Scientist: The target is an Lrp/AsnC family transcriptional regulator from Mucilaginibacter, with this sequence: MNKNLNYKPLDDLSAHILEELQLDARLPVTEIGRRVGLSAPAVAERIKRMEDEGIITGYRAMIDHDKVGLTVNAIITLKANMTHAAAAKRISEIPEIIECYNITGYNCVIMKVATPTTKRLEAIIGQLQLVGETNTSIILSPTFEPKIIRRS

The starting minibinder has this one: DIALRNINRAFRELGADFELLREFYSDDGTRFFMFEDSDGFRQTVRVDTDDFEDLYDQIRDVLESR

The predicted pose of the binder on its target:
Amino acid sequence: MNKNLNYKPLDDLSAHILEELQLDARLPVTEIGRRVGLSAPAVAERIKRMEDEGIITGYRAMIDHDKVGLTVNAIITLKANMTHAAAAKRISEIPEIIECYNITGYNCVIMKVATPTTKRLEAIIGQLQLVGETNTSIILSPTFEPKIIRRS
Amino acid sequence: DIALRNINRAFRELGADFELLREFYSDDGTRFFMFEDSDGFRQTVRVDTDDFEDLYDQIRDVLESR
């Protein structure tokens, strides 16, 4: 049977399991099975398959930055004055840069920074300015919570 | 469709406002219906039988566990 040749990346049951995991990854496999109409072993098999195929890349706790003292959050764009590889290496050494993406357009890189103070943010900007031209925008508040990925 | 009718009846008797989103079949040919409520919560109903009591029990068990 060659369903995989023109098949969607996920079947409906696996997609539903993935939705439940995105809402609450600590949900017991037995409860997921109840919701999707599968036995616990069948759910576990599908989850393992999604992990092995790289559809699920990992699991992480969601953190409120304010409650752990990281009250200053910013988006920084950078136009590197050096090679892409050299810039990436230097950026990777700054622990407060929690996300970093190569982007198209004038700027080479966009970063998300989480810090305890504006003074520390200023120091990070100073380090980044050795790597290239920066533009910094302070994150005030989210407009909505991150959405899950679901099939329509 | 006896199974779909019984499923809709079960949701109604349990006071749950779910609407059919679509029907699908798993790789082994098992029939499922996907339902969604007004809050966007989804439930897939496995159809091994069209028997009302079996479908009702399946649906009730999910609704009570949420």
């Amino acid at each position: 049977m060659n369903k995989n040749l023109n098949y969607k990346p996920l079947d409906d049951l696996s997609a539903h399991i993935l939705e439940e995991l995105q809402l609450d990854a600590r949900l017991p496999v037995t409860e997921i099975g109840r919701r999707v109409g599968l036995s616990a072993p069948a759910v576990a098999e599908r989850i393992k398959r999604m992990e092995d195929e790289g559809i699920i890349t990992g699991y992480r706790a969601m953190i409120d930055h304010d409650k752990v003292g990281l009250t200053v959050n910013a988006i920084i764009t950078l136009k590197a004055n050096m090679t892409h590889a050299a810039a990436a290496k230097r950026i990777s050494e700054i622990p407060e840069i929690i996300e970093c993406y190569n982007i198209t357009g004038y700027n080479c890189v966009i970063m998300k920074v989480a810090t305890p103070t504006t003074k520390r943010l200023e120091a990070i900007i100073g380090q980044l300015q050795l790597v290239g031209e920066t533009n910094t925008s302070i994150i005030l508040s989210p407009t909505f919570e991150p959405k899950i990925i679901r099939r329509s | 469709d006896i199974a779909l009718r019984n499923i809709n009846r079960a949701f109604r008797e349990l006071g749950a406002d779910f609407e059919l989103l679509r029907e699908f079949y798993s790789d082994d040919g098992t029939r499922f219906f996907m339902f969604e409520d007004s809050d966007g919560f989804r439930q897939t109903v496995r159809v091994d039988t069209d028997d009302f009591e079996d479908l009702y029990d399946q649906i009730r068990d999910v609704l009570e566990s949420r």

All the structures and outcomes here come from a predictive model, and none has been tested by experiment.

What does D57N do, in the binder's second helix?

Colleague: It is predicted to be harmless, though no help either. Asparagine keeps roughly the shape of Asp57 while dropping its negative charge. The model cannot settle on a position for the binder with either residue, so there are no contacts to compare. The starting design remains the running best.

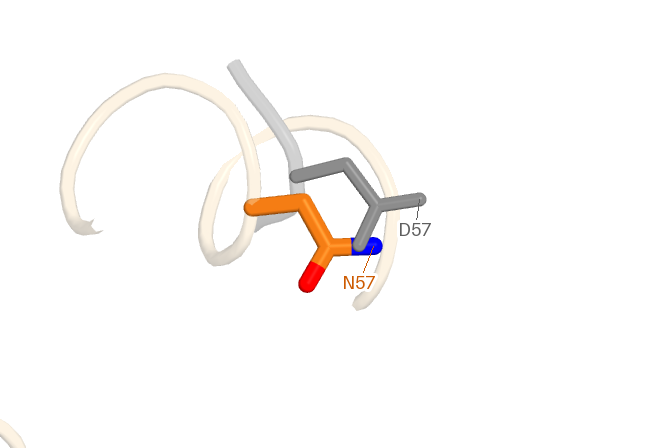
Close-up of D57N, with the old side chain in gray and the new one in orange; target residues, blue in these views, are too distant to appear here. These views use one predicted model apiece and draw its polar contacts as dashes; the description keeps to bonds found in a majority of the models.

Scientist: And S38E, in one of the binder's loops?

Colleague: The design is about as likely to bind as before, by the model. A small, neutral serine becomes a longer, acidic glutamate, and the binder's placement stays just as uncertain. The replacement is not kept.

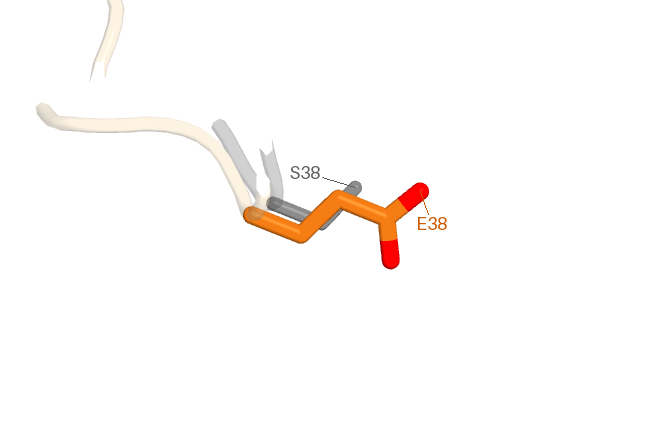
Close-up of S38E, with no target residue near enough to draw.

Scientist: What about R66D, at the binder's very end?

Colleague: That is predicted to be harmful. It turns a positive side chain into a negative one, but neither version docks reliably, so I can't trace the setback to any particular contact. We stay with the starting design.

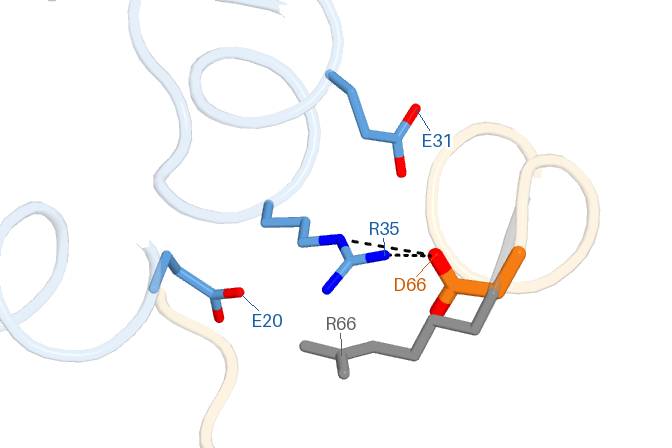
Close-up of R66D with the target's Glu20, Glu31 and Arg35.

Scientist: How does D17S fare, in another binder loop?

Colleague: The modelled interface improves greatly, and the binder now takes up a defined position on the target. Yet its Ser17 makes no consistent contact there, so the effect looks indirect. Removing the charge of Asp17 may favor a loop shape that presents the binding surface better, though that is only an inference. This design becomes the running best.

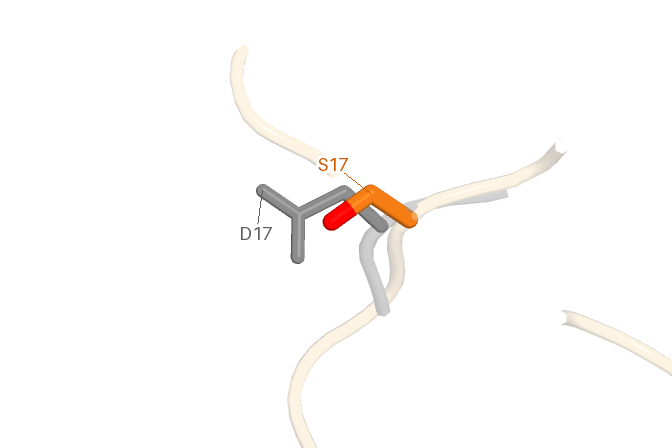
Close-up of D17S, with no target residue within drawing range.

Scientist: What happens when S38E is made with Ser17 in place?

Colleague: Now it is predicted to be very harmful. The binder's Ser38 has no lasting contact with the target, yet with glutamate there the docking becomes uncertain again, and the contacts don't explain why. The earlier neutral result came from a design with no defined interface to lose, so it said little about what this position tolerates. Ser38 stays.

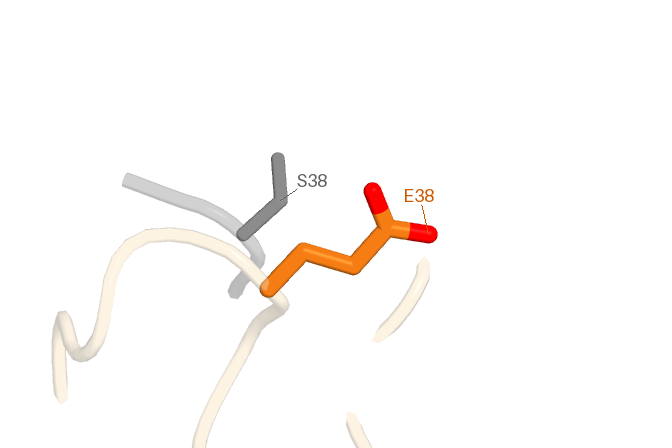
Close-up of S38E in the Ser17 design, with no target residue near enough to show.

Scientist: What comes of R46T, on the binder's third strand?

Colleague: The design is much less likely to bind, by the model. The binder's Arg46 lies against the target's Gly37 and hydrogen-bonds to its backbone. Glycine has no side chain, which leaves its backbone accessible to a long hydrogen-bond donor. Threonine probably cannot reach that far, and the binder loses its defined position. Arg46 is retained.

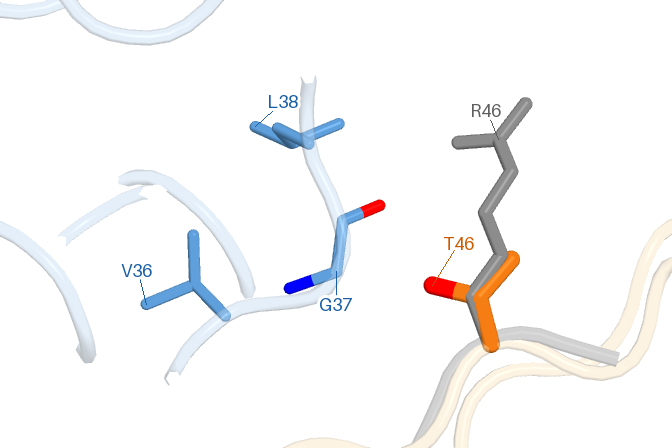
Close-up of R46T, overlaid on the earlier design's pose, with the target's Val36, Gly37 and Leu38.

Scientist: And R42Y, on the same strand?

Colleague: The modelled interface deteriorates sharply. The binder's Arg42 forms a salt bridge with the target's Glu19 and a hydrogen bond to the backbone of its Arg151. It also rests against the target's Arg150, despite their shared positive charge. Tyrosine offers a flat surface and a hydroxyl but cannot make the salt bridge, which may be why no reliable docking remains. The running best is unchanged.

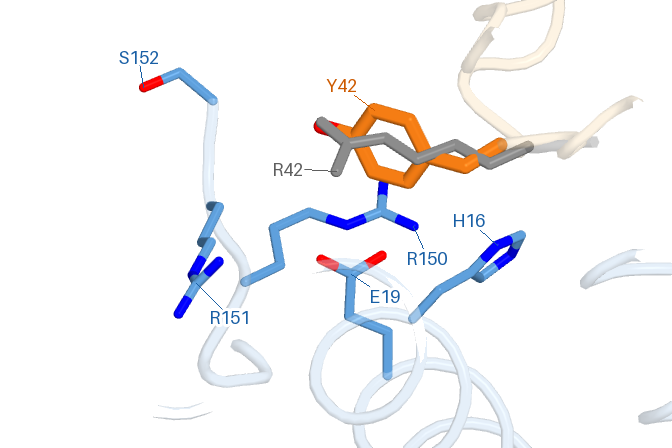
Close-up of R42Y, superimposed on the earlier pose, with the target's His16, Glu19, Arg150, Arg151 and Ser152.

Scientist: What does F24D do, on the binder's first strand?

Colleague: It is predicted to be strongly harmful. The ring of the binder's Phe24 sits against the target's Asp12 and Leu13. Aspartate would take nonpolar cover away from that leucine and put a negative charge beside an acidic residue. Either could explain why the model no longer places the binder with confidence. We keep the phenylalanine.

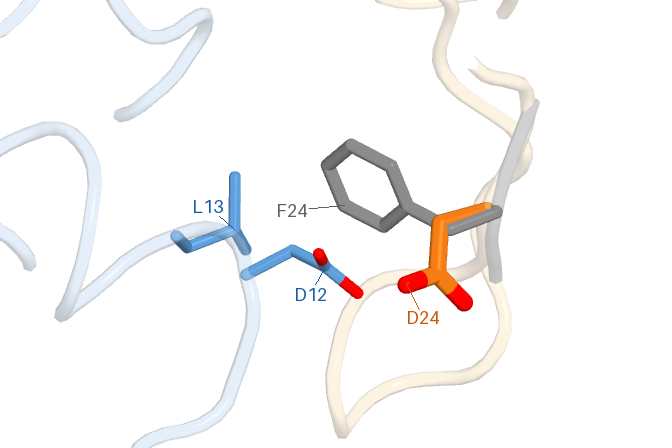
Close-up of F24D, laid over the earlier pose, with the target's Asp12 and Leu13.

Scientist: How about Q43T, back on the third strand?

Colleague: By the model, that design is far less likely to bind. The binder's Gln43 only grazes the target's His16 and Arg35, yet threonine leaves the docking unresolved. Such light contacts hardly explain so large a loss, although a short, branched side chain may fit this spot poorly. The replacement is dropped.

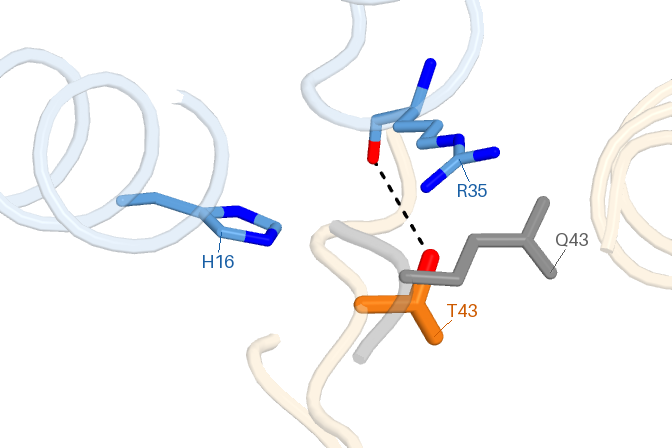
Close-up of Q43T with the target's His16 and Arg35.

Scientist: What is the result of F32R, on the binder's second strand?

Colleague: The modelled interface deteriorates badly. The binder's Phe32 nestles against the target's Leu13 and Gly37, a leucine and an exposed piece of backbone that suit a flat, nonpolar ring. Arginine brings a flexible chain and a charge that is costly to shield from water, so it is probably a poor match. The binder no longer docks in a definite way, and Phe32 stays.

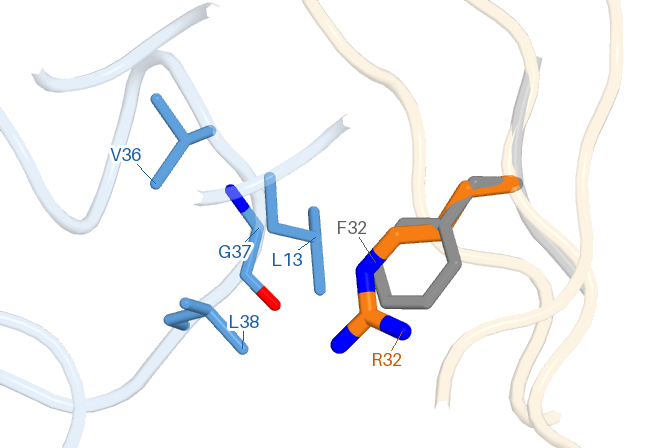
Close-up of F32R, overlaid on the earlier pose, with the target's Leu13, Val36, Gly37 and Leu38.

Scientist: And F32L at that same position?

Colleague: This too is predicted to be very harmful. Leucine is nonpolar, but it is smaller than phenylalanine and branched rather than flat, and the placement again becomes uncertain. I infer that hydrophobicity alone is not enough, and that the ring's size and shape matter for covering the target's Leu13 and Gly37. It isn't carried forward.

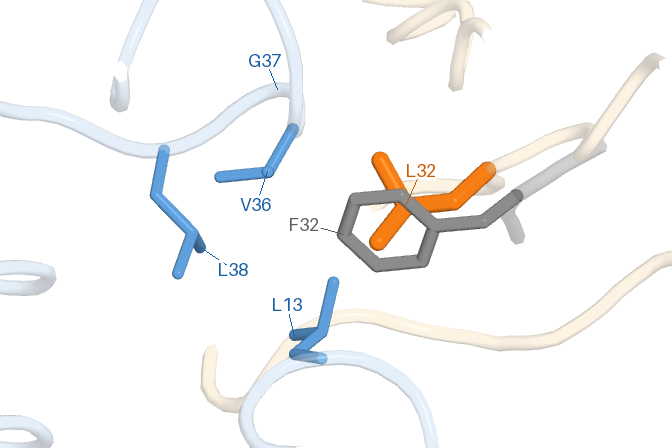
Close-up of F32L with the target's Leu13, Val36, Gly37 and Leu38.

Scientist: Where does Q43E leave us?

Colleague: With a design much less likely to bind, by the model. Glutamate has nearly the shape of the binder's Gln43 and could in principle pair with the target's Arg35, but no dependable arrangement emerges. Length alone evidently doesn't suffice here, and the negative charge may be unwelcome. The running best holds.

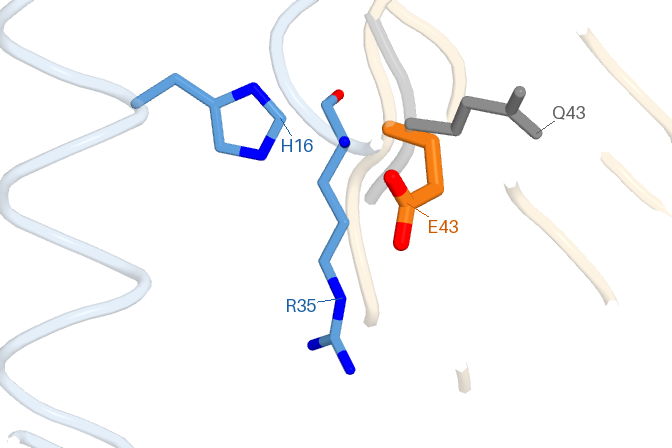
Close-up of Q43E, superimposed on the earlier pose, with the target's His16 and Arg35.

Scientist: What about R42A?

Colleague: The predicted harm is large, and the docking is no longer defined. Alanine can supply neither the salt bridge to the target's Glu19 nor the side-chain hydrogen bond to its Arg151 backbone. Since both a bulky and a tiny neutral residue fare poorly, arginine's reach and positive tip seem to be what counts. The binder keeps Arg42.

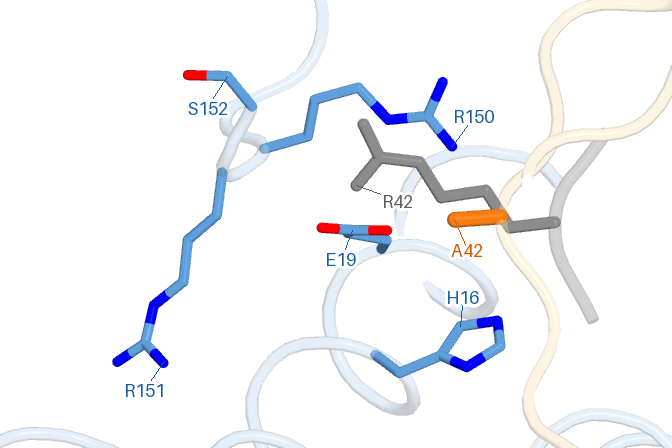
Close-up of R42A, laid over the earlier pose, with the target's His16, Glu19, Arg150, Arg151 and Ser152.

Scientist: How does T44W turn out, also on the third strand?

Colleague: The modelled interface deteriorates severely. The binder's Thr44 hydrogen-bonds to the target's His16 and sits against its Val36, while its backbone forms a hydrogen bond with the backbone of the target's Arg35. That pairing holds the chains close together. Tryptophan lacks the hydroxyl and is probably too bulky for the space, and the binder's position becomes uncertain. It is set aside.

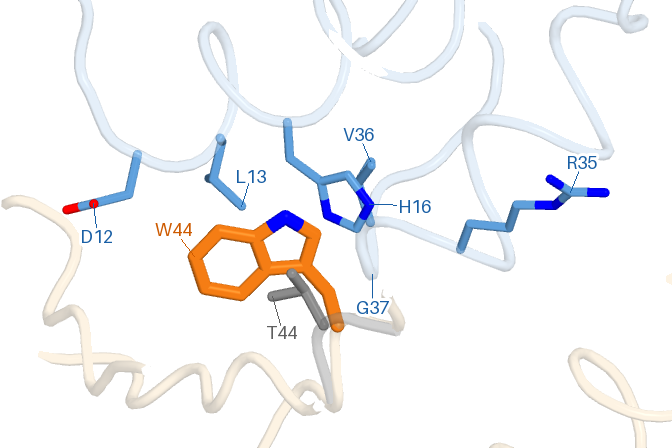
Close-up of T44W, overlaid on the earlier pose, with target residues including His16, Arg35 and Val36.

Scientist: And T44Q?

Colleague: That design is also far less likely to bind, by the model, and has no settled placement. Glutamine can form hydrogen bonds, but its polar group sits farther from the backbone. Threonine's compact shape probably lets it meet the target's His16 and Val36 together, and its branching also favors a strand. Thr44 remains.

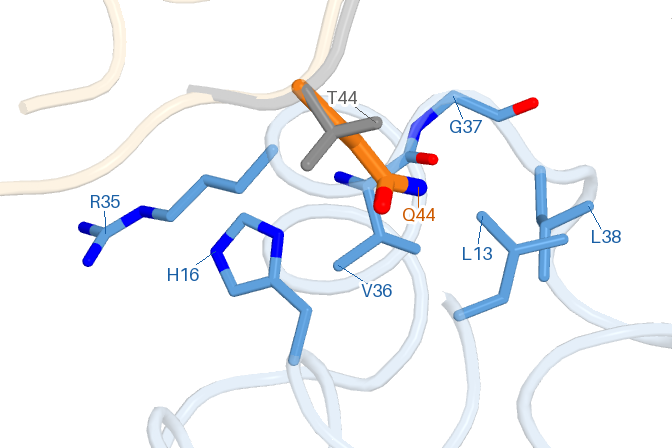
Close-up of T44Q, superimposed on the earlier pose, with target residues including His16, Arg35, Val36 and Gly37.

Scientist: What does Q43M do?

Colleague: It is predicted to be helpful. The binder's Met43 only brushes the target's His16 and Arg35, as glutamine did, but elsewhere the binder's Ser65 gains a hydrogen bond to the target's Arg34. Taken with the threonine and glutamate results, this suggests that a long, unbranched, uncharged side chain suits the position. Methionine may help seat the neighboring parts of the binder, though its own contacts don't account for the gain. This is the new running best, carrying D17S+Q43M.

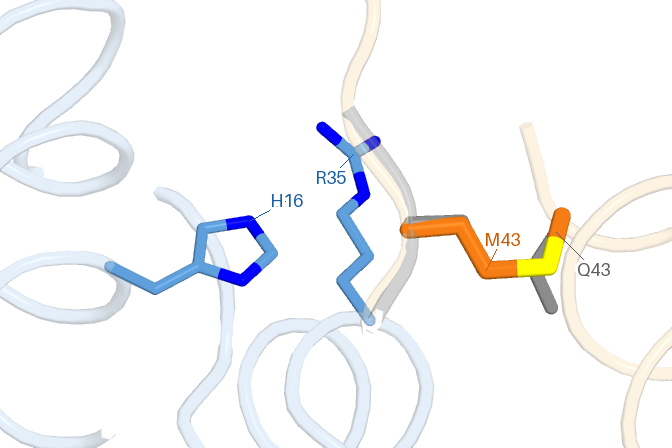
Close-up of Q43M with the target's His16 and Arg35.

Scientist: And F32R with Met43 present?

Colleague: The modelled interface deteriorates by a wide margin, although this time the binder keeps a defined position. Its Arg32 still touches the target's Leu13 and forms hydrogen bonds to the backbone of the target's Val36 and Gly37, but the ring's snug fit against that glycine is gone. The new bonds apparently don't make up for losing the aromatic surface. Phe32 is kept.

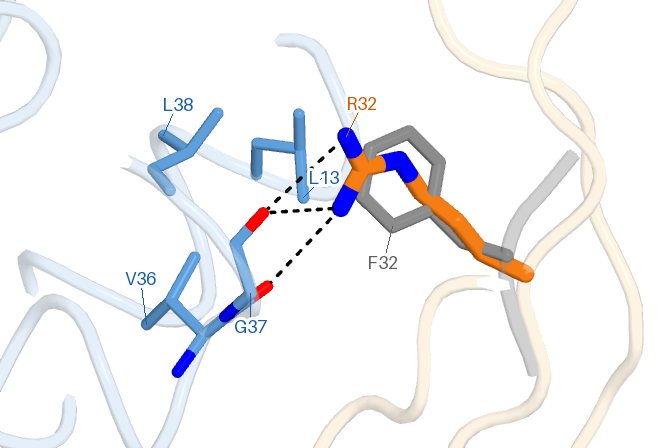
Close-up of F32R in the Met43 design, with the target's Leu13, Val36, Gly37 and Leu38.

Scientist: Which design is best overall, then?

Colleague: The one with D17S+Q43M. It is far more likely to bind than the starting design, by the model, and its interface is predicted with confidence. Its sequence is: DIALRNINRAFRELGASFELLREFYSDDGTRFFMFEDSDGFRMTVRVDTDDFEDLYDQIRDVLESR

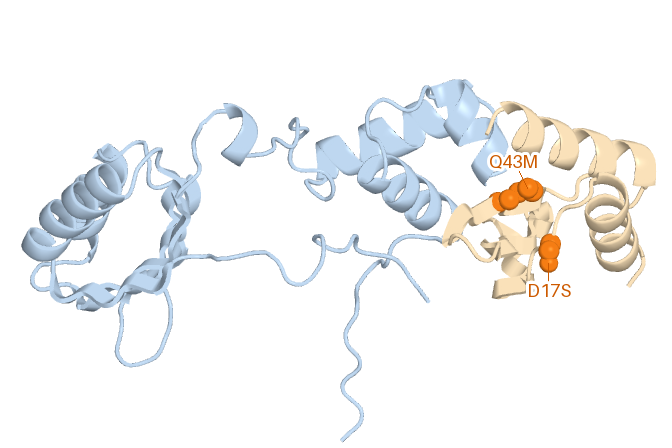
The whole final complex, with the target in pale blue, the binder in pale orange and the side chains that differ from the start as orange spheres.

Scientist: What does this target want from a binder?

Colleague: The predictions favor a binder strand running close along the target's Arg35 to Gly37. On that strand, a compact Thr44 pairs with the target's backbone and hydrogen-bonds to its His16. Long, positive side chains flank it, with Arg42 reaching the target's Glu19 and Arg151 backbone, and Arg46 reaching the target's Gly37. Alongside, the model prefers aromatic rings at binder positions 24 and 32, covering the target's Leu13.

The binder's Met34 also lies against the target's His16, its Phe41 and Val62 against the target's Arg35, and its Ser65 hydrogen-bonds to the target's Glu31 and Arg34, but no replacement tests those positions. Serine at binder position 17 and methionine at 43 are favored despite little or no direct contact.

The predictions argue against larger side chains at binder position 44, losing the arginine at 42 or 46, or trading the ring at 32 for leucine or arginine. They also disfavor threonine at 43 and acidic residues at 24, 38 or 43, even where the original side chain makes almost no contact with the target.